# Binder mutations at a helix and strand edge of MoaC

A leucine on a helix of cyclic pyranopterin monophosphate synthase MoaC from Pontibacter sits at the center of the site studied here, next to the edge of a β-sheet. The starting design is a 67-residue minibinder directed at this surface. All structures and binding effects described here are computational predictions, with no experimental measurements behind them.

Target sequence: MQDKNQEEVRISEKSMMVDVGGKAVTKRVAQAECYIQFPPQVFAMLCQNQFFTHKGSIINTSIVAGLMAAKKTSDILPLCHPLPLTGTDLEITPEENQIRVQCTVKCEGKTGVEMEALTGASVAALCIYDMCKAFSHDLTITGVKLCYKKGGKSDYGMQ

Starting binder sequence: MSELERHAEMLKPVYGEDVTIFLVRTENEDGNIVYSLLVFTGDEDDETPEEIRARWLQDPYFRRRRR

Here is the predicted structure of the unmutated complex.
Amino acid sequence: MQDKNQEEVRISEKSMMVDVGGKAVTKRVAQAECYIQFPPQVFAMLCQNQFFTHKGSIINTSIVAGLMAAKKTSDILPLCHPLPLTGTDLEITPEENQIRVQCTVKCEGKTGVEMEALTGASVAALCIYDMCKAFSHDLTITGVKLCYKKGGKSDYGMQ
Amino acid sequence: MSELERHAEMLKPVYGEDVTIFLVRTENEDGNIVYSLLVFTGDEDDETPEEIRARWLQDPYFRRRRR
Repeated sequence: MQDKNQEEVRISEKSMMVDVGGKAVTKRVAQAECYIQFPPQVFAMLCQNQFFTHKGSIINTSIVAGLMAAKKTSDILPLCHPLPLTGTDLEITPEENQIRVQCTVKCEGKTGVEMEALTGASVAALCIYDMCKAFSHDLTITGVKLCYKKGGKSDYGMQ
Repeated sequence: MSELERHAEMLKPVYGEDVTIFLVRTENEDGNIVYSLLVFTGDEDDETPEEIRARWLQDPYFRRRRR
């Protein structure tokens, strides 16, 4: 049987109040991803500089931006409620002429966290764009998508 | 103050002062370098940040997509 262990991390003291009191509190996880694509000459230069600029680390700064955005999703998306996130992981992986961003969010609550994951991945990509735009405006953020979600009434994805 | 410590201080007002934050640099099975920063809240265990991350990633509700 698949998921017999439902307690993974400590639960925040954050209130579990959502608009309707009839929904059960469950452990919820979602992962989203996107890519930012670079001209090959720009990407080669960034690799040579280990993804640093005079403003700091492109990778570290963008991870922080995405983590902040995931937590602040309800401040941006008017139909999202504040959620007590119990874990947030943001991964940035340079690949061939592109950077892959993945954001995974866990919460114990009555609503899913797919929008938090999507927001985190998207804002991290925006931060990469912002830090790299002095080198080219030919950067493309693409492939913004939900990879999977679990813990609600229905799951999505193969993860 | 190091860059990582500065970044951690930026996250505490958003996630809370009792969070555990760490940056990990690994190489995946395809040879690409993966950079990740994990934030955990309310953990009072004596575990190291690496042990917490490993336990969190082994959770059947949390799986990474392979390339």

That leucine, target Leu67, meets both the binder's first helix and its second strand. The strand also pairs through its backbone with target Thr88, Leu90 and Ile92, while the binder's second helix reaches across to target Lys106. Each variant adds mutations to the running best binder, initially the starting design, and is compared with it.

## 1. L37R and E44D

Binder Leu37, on the second strand, packs against target Ile63 and Leu67 and makes a backbone hydrogen bond with target Leu90. Binder Glu44, in a loop, only grazes target Arg10. According to the prediction, the pair makes the binder about as good at holding the target as before, and the starting design stays.

Arg37 keeps the leucine's contacts, probably through the hydrocarbon portion of its side chain. Asp44 has no lasting contact.

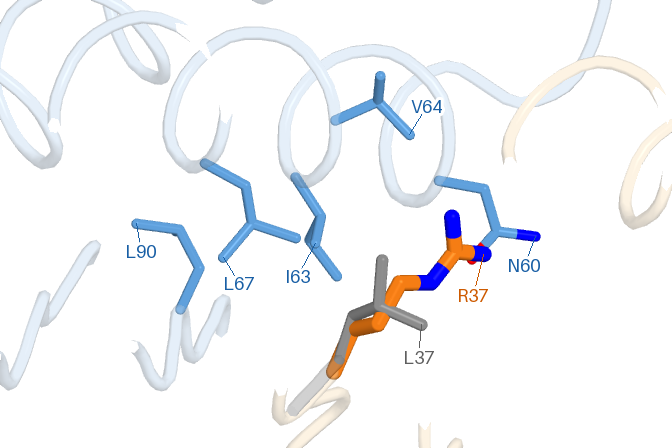
L37R near target Ile63, Leu67 and Leu90, with the old side chain gray, the new one orange and target residues blue. Only one of the repeated predictions is pictured each time, with dashes for its possible hydrogen bonds; the description keeps to bonds found in a majority of the models.

## 2. L37I

The same binder leucine, lying against target Ile63 and Leu67, becomes isoleucine. In terms of binding the target, L37I is predicted to make the binder superior to the running best, and it is carried forward.

Ile37 keeps the same partners, while binder Phe62 loses contact with target Thr104. The contacts do not explain the gain, but β-branched residues favor strands, so isoleucine may steady the pairing.

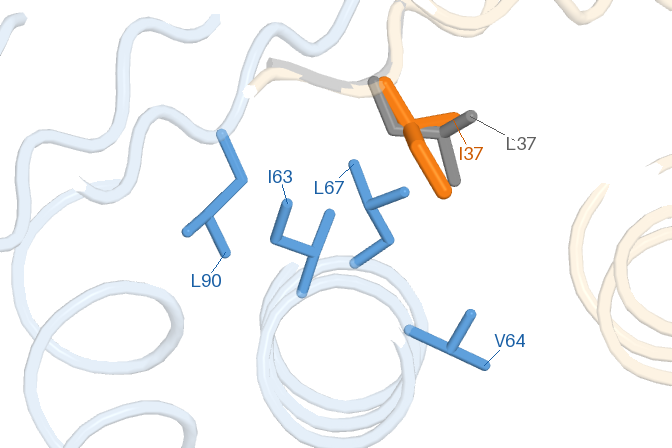
L37I with target Ile63, Val64, Leu67 and Leu90.

## 3. V39Q and R65M

Binder Val39, on the second strand, packs against target Leu67 and pairs with the backbone of target Thr88. Binder loop residue Arg65 has no persistent contact. Next to the running best, this variant is predicted to bind worse and is set aside.

The binder shifts. Gln39 only brushes target Leu85 and Thr86, and binder Tyr15 loses its hydrogen bond to target Thr88. Met65 gains target Gln31 and Tyr148, but a polar side chain at 39 plausibly costs more by giving up the central packing.

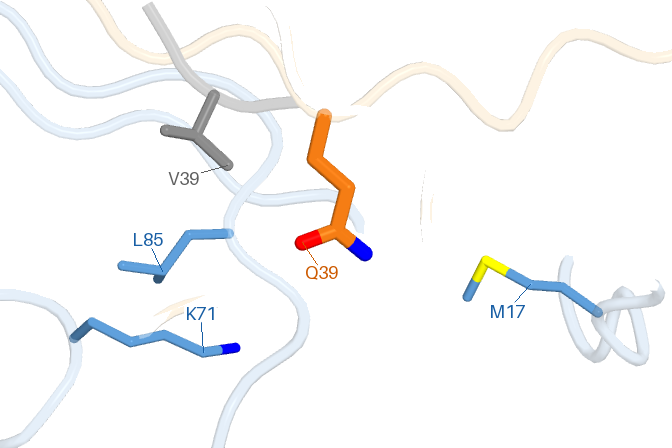
V39Q near target Met17, Lys71 and Leu85, with the old binder laid onto the new pose.

## 4. M10Y and V34H

Binder Met10, on the first helix, rests on target Val64, and binder Val34, on the second strand, lies against target Glu91 and Thr93. The predicted effect on binding, judged against the running best, is a large reduction, so neither mutation is kept.

The variant cannot be placed reliably on the target. Either ring might fit poorly where a slimmer or smaller side chain sat, but their effects cannot be separated.

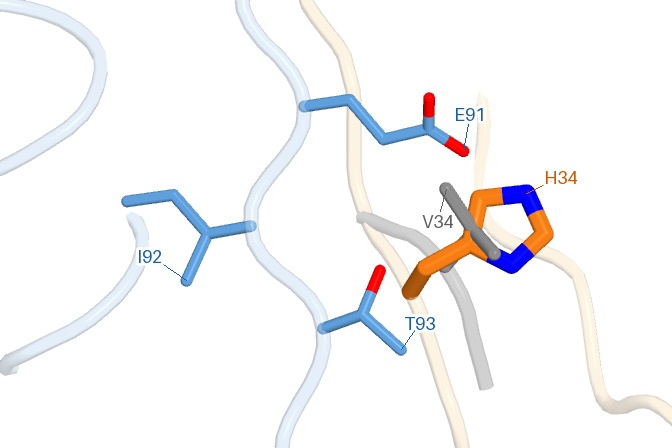
V34H with target Glu91, Ile92 and Thr93.

## 5. Y15F and R53K

Binder Tyr15, on the first helix, packs against target Leu67, Lys71 and Thr88 and hydrogen-bonds to Thr88 and the Leu67 backbone. Binder Arg53, on the second helix, forms salt bridges with target Asp89 and Glu91. If both mutations are made, binding is likely to be better, and this variant becomes the running best.

Phe15 keeps the packing without the hydrogen bonds, and Lys53 keeps the salt bridges. The ring thus seems to matter more than its hydroxyl, which may be costly to bury, although either mutation could supply the gain.

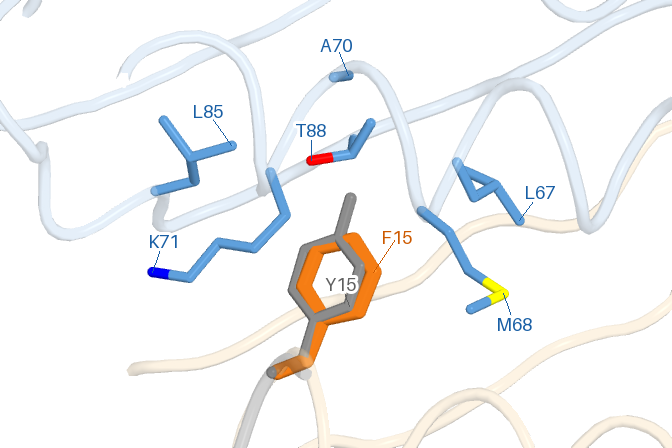
Y15F among target Leu67, Met68, Lys71 and Thr88.

## 6. I37L and K53R

These mutations restore starting residues. Binder Ile37 contacts target Ile63, Leu67 and Leu90, and binder Lys53 pairs with target Asp89 and Glu91. The computed verdict is greatly reduced binding, and the running best stands.

No dependable pose emerges. The direction agrees with the earlier advantage of isoleucine over leucine, but the size is unexplained, since both restored residues made contacts in the starting design.

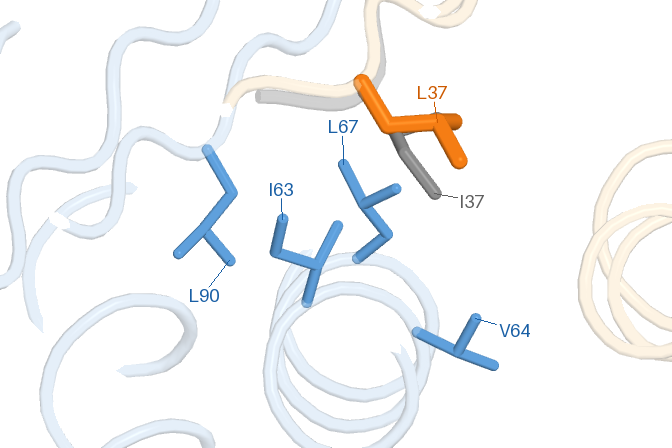
I37L with target Ile63, Val64, Leu67 and Leu90.

## 7. I33A and W56R

Binder Ile33, on the second strand, skims target Ile92, Thr93 and Pro94. Binder Trp56, on the second helix, covers target Gly87, Thr88, Asp89, Thr104 and Lys106. According to the prediction, the pair makes the binder far worse at holding the target, and it is dropped.

The model finds no convincing complex. W56R is the likelier cause, since it removes a broad aromatic surface and brings positive charge toward target Lys106, though I33A could weaken the binder's fold.

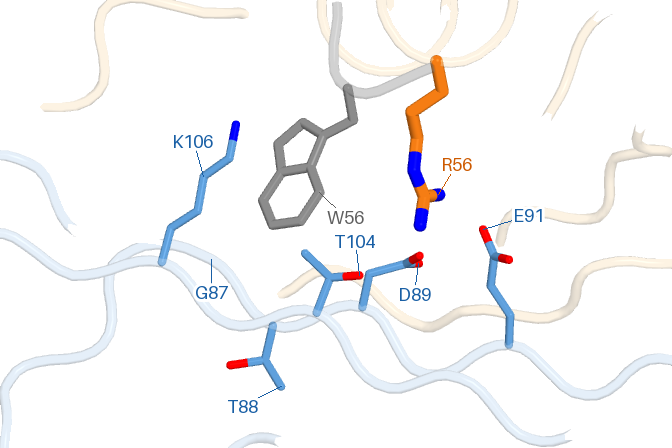
W56R near target Gly87, Asp89, Thr104 and Lys106, with the variant laid onto the earlier design's pose.

## 8. R65Q

In the running best, binder loop residue Arg65 forms a salt bridge with target Glu91. In terms of binding, R65Q presumably leaves the binder about on par with the running best, which is retained.

Gln65 makes no steady contact, while binder Phe62 gains one with target Lys106. The salt bridge appears dispensable, perhaps because it comes from a flexible tail.

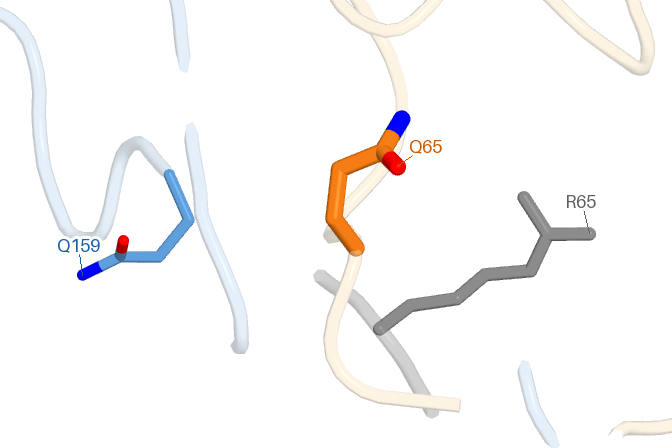
R65Q near target Gln159, with the old binder laid onto the new pose.

## 9. N28H and Y61I

Binder Asn28, on the first strand, lightly touches target Thr93, and binder loop residue Tyr61 packs against target Tyr148. Next to the running best, the variant is predicted to bind much worse and is not kept.

Its position on the target is uncertain. Losing the aromatic contact may contribute, but such peripheral contacts hardly explain so large a drop.

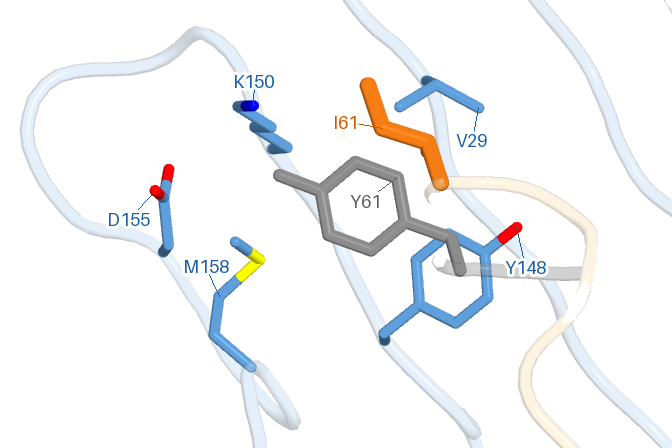
Y61I near target Val29, Tyr148 and Lys150, with the variant laid onto the earlier design's pose.

## 10. V39L and Y61M

Binder Val39 contacts target Leu67 and the Thr88 backbone, and binder Tyr61 rests on target Tyr148. The modelled effect on binding is a reduction, leaving the running best unchanged.

Leu39 keeps valine's contacts, and Met61 packs against target Lys27, Val29 and Lys150, with a backbone hydrogen bond involving target Tyr148. However, the pose moves and binder Trp56 loses target Thr104. Like glutamine, leucine is longer than valine and lacks its β-branch, so it may displace the strand; Y61M could also be responsible.

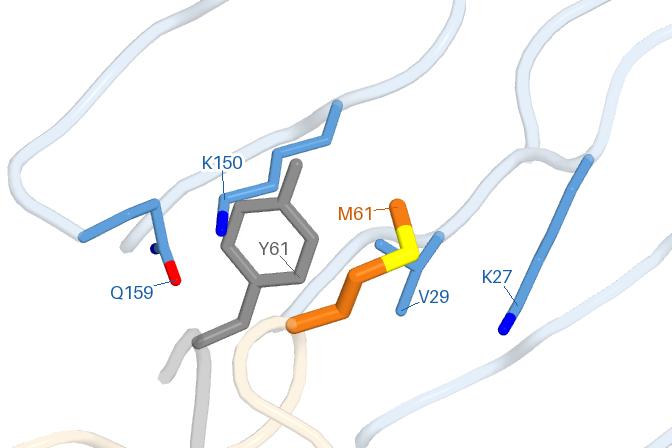
Y61M near target Lys27, Val29 and Lys150, with the old binder laid onto the new pose.

## 11. F15V and R64M

Binder Phe15 packs against target Leu67, Lys71 and Thr88, while binder loop residue Arg64 has no stable partner on the target. If these mutations are made, binding is likely to be far poorer, so both are discarded.

The prediction yields no trustworthy arrangement. Valine is probably too short to fill the space that tyrosine and phenylalanine occupy between the target's helix and strand, though it is not tested alone.

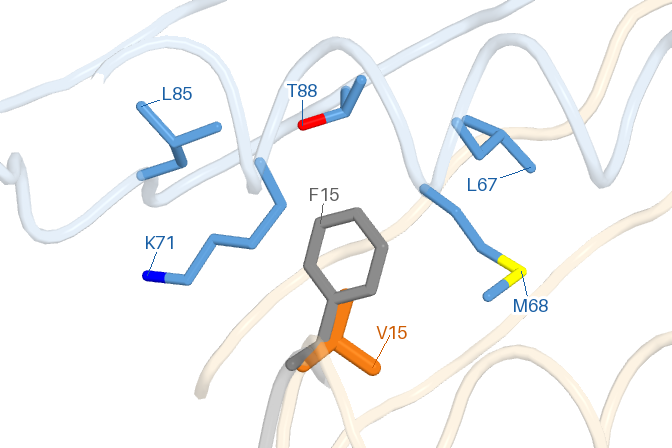
F15V near target Leu67, Lys71 and Thr88, with the variant laid onto the earlier design's pose.

## 12. Y35H and F40L

Both positions are on the binder's second strand. Tyr35 packs against target Ile59 and Pro94 and pairs with the backbone of target Ile92, while Phe40 grazes target Thr86 and Gly87. The predicted verdict is improved binding, and both mutations are carried forward.

His35 keeps these contacts except Pro94, and Leu40 remains marginal. Binder Thr41 now packs against target Thr86, although binder Arg63 comes close to the like-charged target Lys27. The smaller side chains may let the strand settle more closely, but neither can be credited alone.

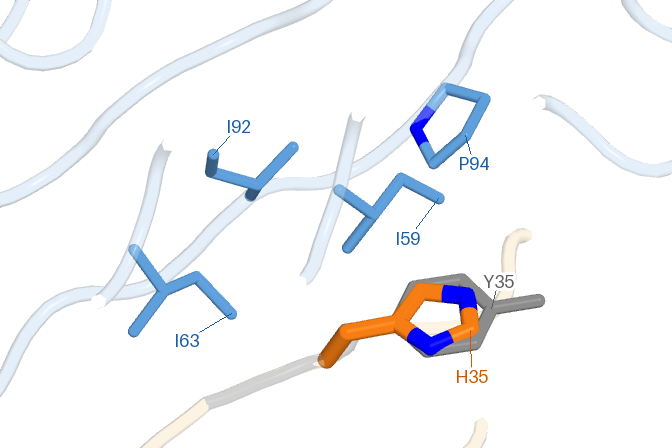
Y35H with target Ile59, Ile63, Ile92 and Pro94.

## 13. N28V and N32D

Binder Asn28 just reaches target Thr93, and binder Asn32, on the second strand, lies against target Glu95. According to the prediction, the pair makes the binder much worse at holding the target, and it is rejected.

No well-defined pose results. Asp32 would put negative charge beside target Glu95, a plausible repulsion. Both variants that replace binder Asn28 fare badly, so it might also support the binder's own structure.

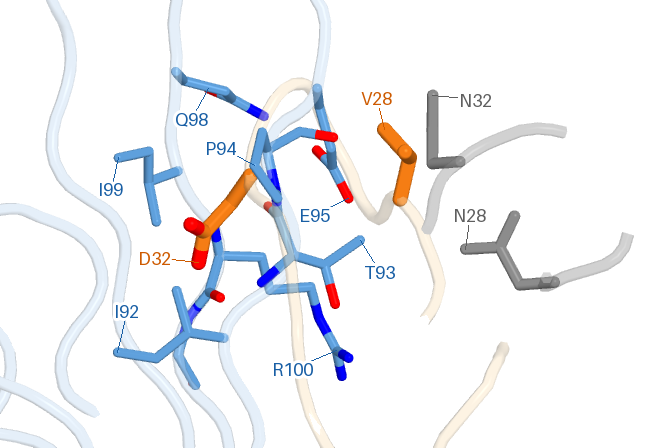
N32D and N28V near target Thr93, Pro94 and Glu95, with the variant laid onto the earlier design's pose.

## 14. L11V and V14R

On the binder's first helix, Leu11 packs against target Val64 and Leu67, and Val14 against target Met68, Lys71 and Lys72. In predicted binding, this variant is far inferior to the running best and is not adopted.

Of these target partners, Val11 keeps only Val64 and Arg14 only Met68. The shorter valine apparently cannot reach target Leu67, and the target lysines probably repel the arginine.

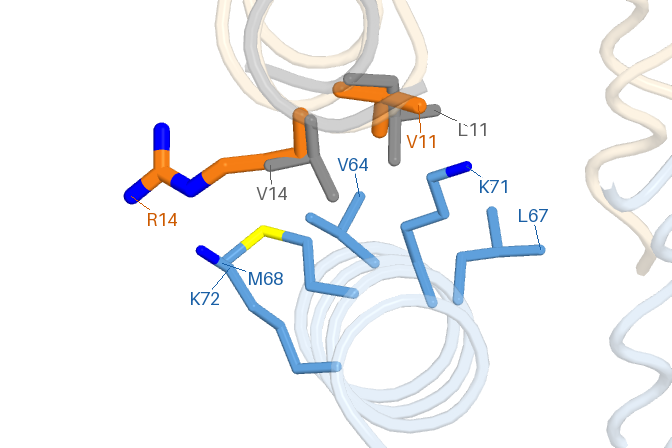
V14R and L11V with target Val64, Leu67, Met68, Lys71 and Lys72.

## 15. E3A and K53R

Binder Glu3, on the first helix, hydrogen-bonds to target Asn60, and binder Lys53 forms salt bridges with target Asp89 and Glu91. Next to the running best, the variant is expected to bind worse, so both residues stay.

Neither new residue holds a contact, and the pose changes. Binder Ser36 loses its hydrogen bond to target Asp89, and binder Trp56 loses target Thr88 and its hydrogen bond to target Lys106. New contacts, including a salt bridge from binder Asp59 to target Lys106, do not compensate. Arg53 made salt bridges earlier, so its fit may depend on context, or E3A may drive the loss.

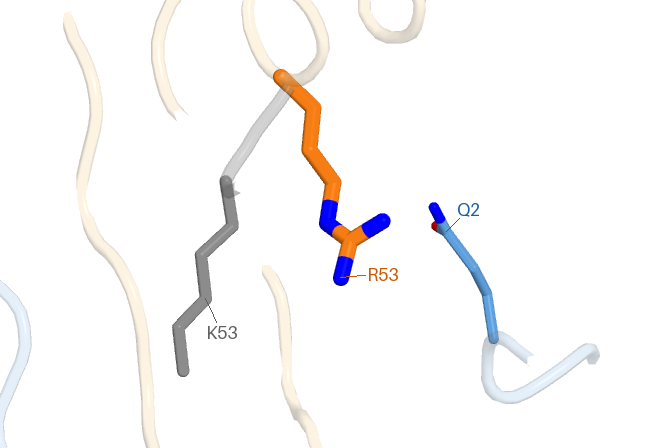
K53R near target Gln2, with the old binder laid onto the new pose.

## 16. L11R and T41S

Binder Leu11 covers target Val64 and Leu67. Binder Thr41, on the second strand, packs against target Thr86 and pairs with its backbone. The computed effect on binding is a large reduction, and the running best is unchanged.

Arg11 touches target Val64 and Met68 but misses Leu67, and binder Phe15 loses target Lys71 and Thr88. Ser41 hydrogen-bonds to the target Thr86 backbone but loses the packing. Despite new contacts from binder Glu3 and Leu4, the result suggests, as with L11V, that leucine's hydrophobic reach to target Leu67 matters.

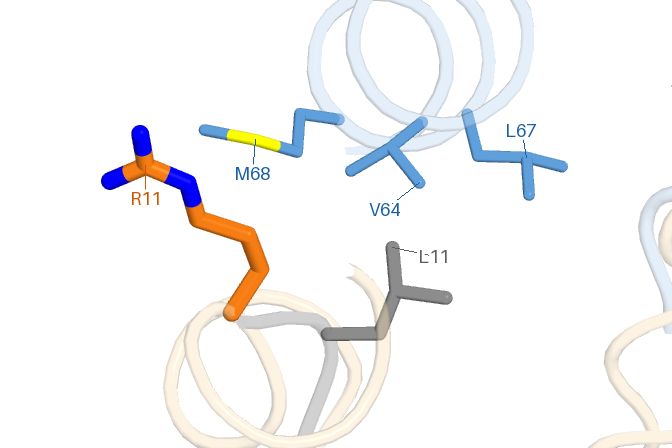
L11R with target Val64, Leu67 and Met68.

## 17. I33V and L38F

On the binder's second strand, Ile33 skims target Ile92, Thr93 and Pro94, and Leu38 packs against target Asp89. If both mutations are made, binding is likely to be much poorer, and neither is retained.

The new residues keep the same partners, but binder Ser36 loses its contacts with target Asp89 and Glu91, and binder Lys53 no longer packs on target Asp89. Binder Asp43 nears the like-charged target Glu108, while binder Asp59 gains a salt bridge to target Lys106. The bulky Phe38 may crowd its neighbors, although I33V could contribute.

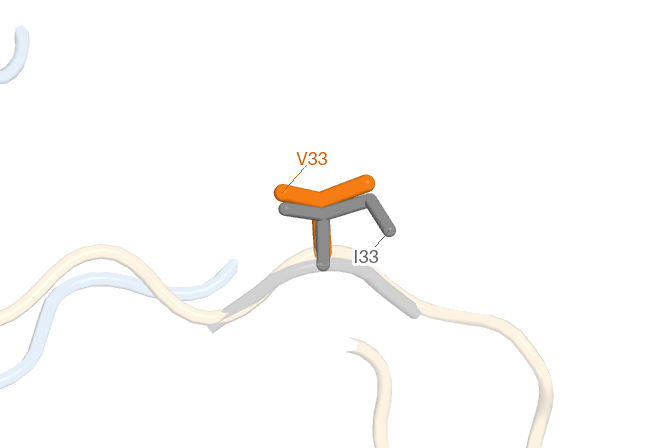
I33V, with no target residue close enough to be drawn.

## The best design and what the predictions favor

The best design is variant 12, carrying Y15F, Y35H, L37I, F40L and R53K. It is predicted to bind far better than the starting design, with a confidently modelled interface.

Final binder sequence: MSELERHAEMLKPVFGEDVTIFLVRTENEDGNIVHSILVLTGDEDDETPEEIKARWLQDPYFRRRRR

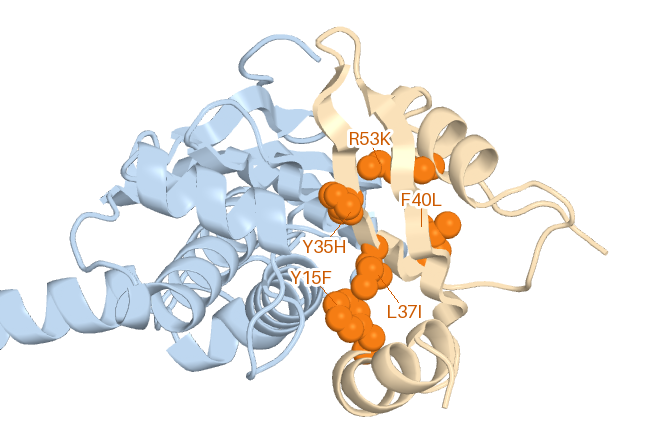
The whole final complex, with the target pale blue, the binder pale orange and side chains that differ from the start as orange spheres.

The predictions favor a binder strand that pairs with target Thr86, Thr88, Leu90 and Ile92, combined with hydrophobic packing around target Leu67. On the binder, that means β-branched Ile37 and Val39, with Leu11, Val14 and an aromatic ring at 15 on the first helix. Across the sheet, they favor binder Trp56 against target Thr104 and Lys106, and binder Lys53 and Ser36 beside target Asp89 and Glu91. His35 and Leu40 are favored as a pair, while the binder's Arg65 salt bridge appears optional.

The predictions disfavor smaller side chains at binder positions 11 and 15, arginine at 11, longer side chains at 39 and extra bulk at 38. They also disfavor positive charge facing target Lys71, Lys72 or Lys106, and negative charge beside target Glu95. Only L37I and R65Q are tested alone, so the other preferences are inferred from paired mutations.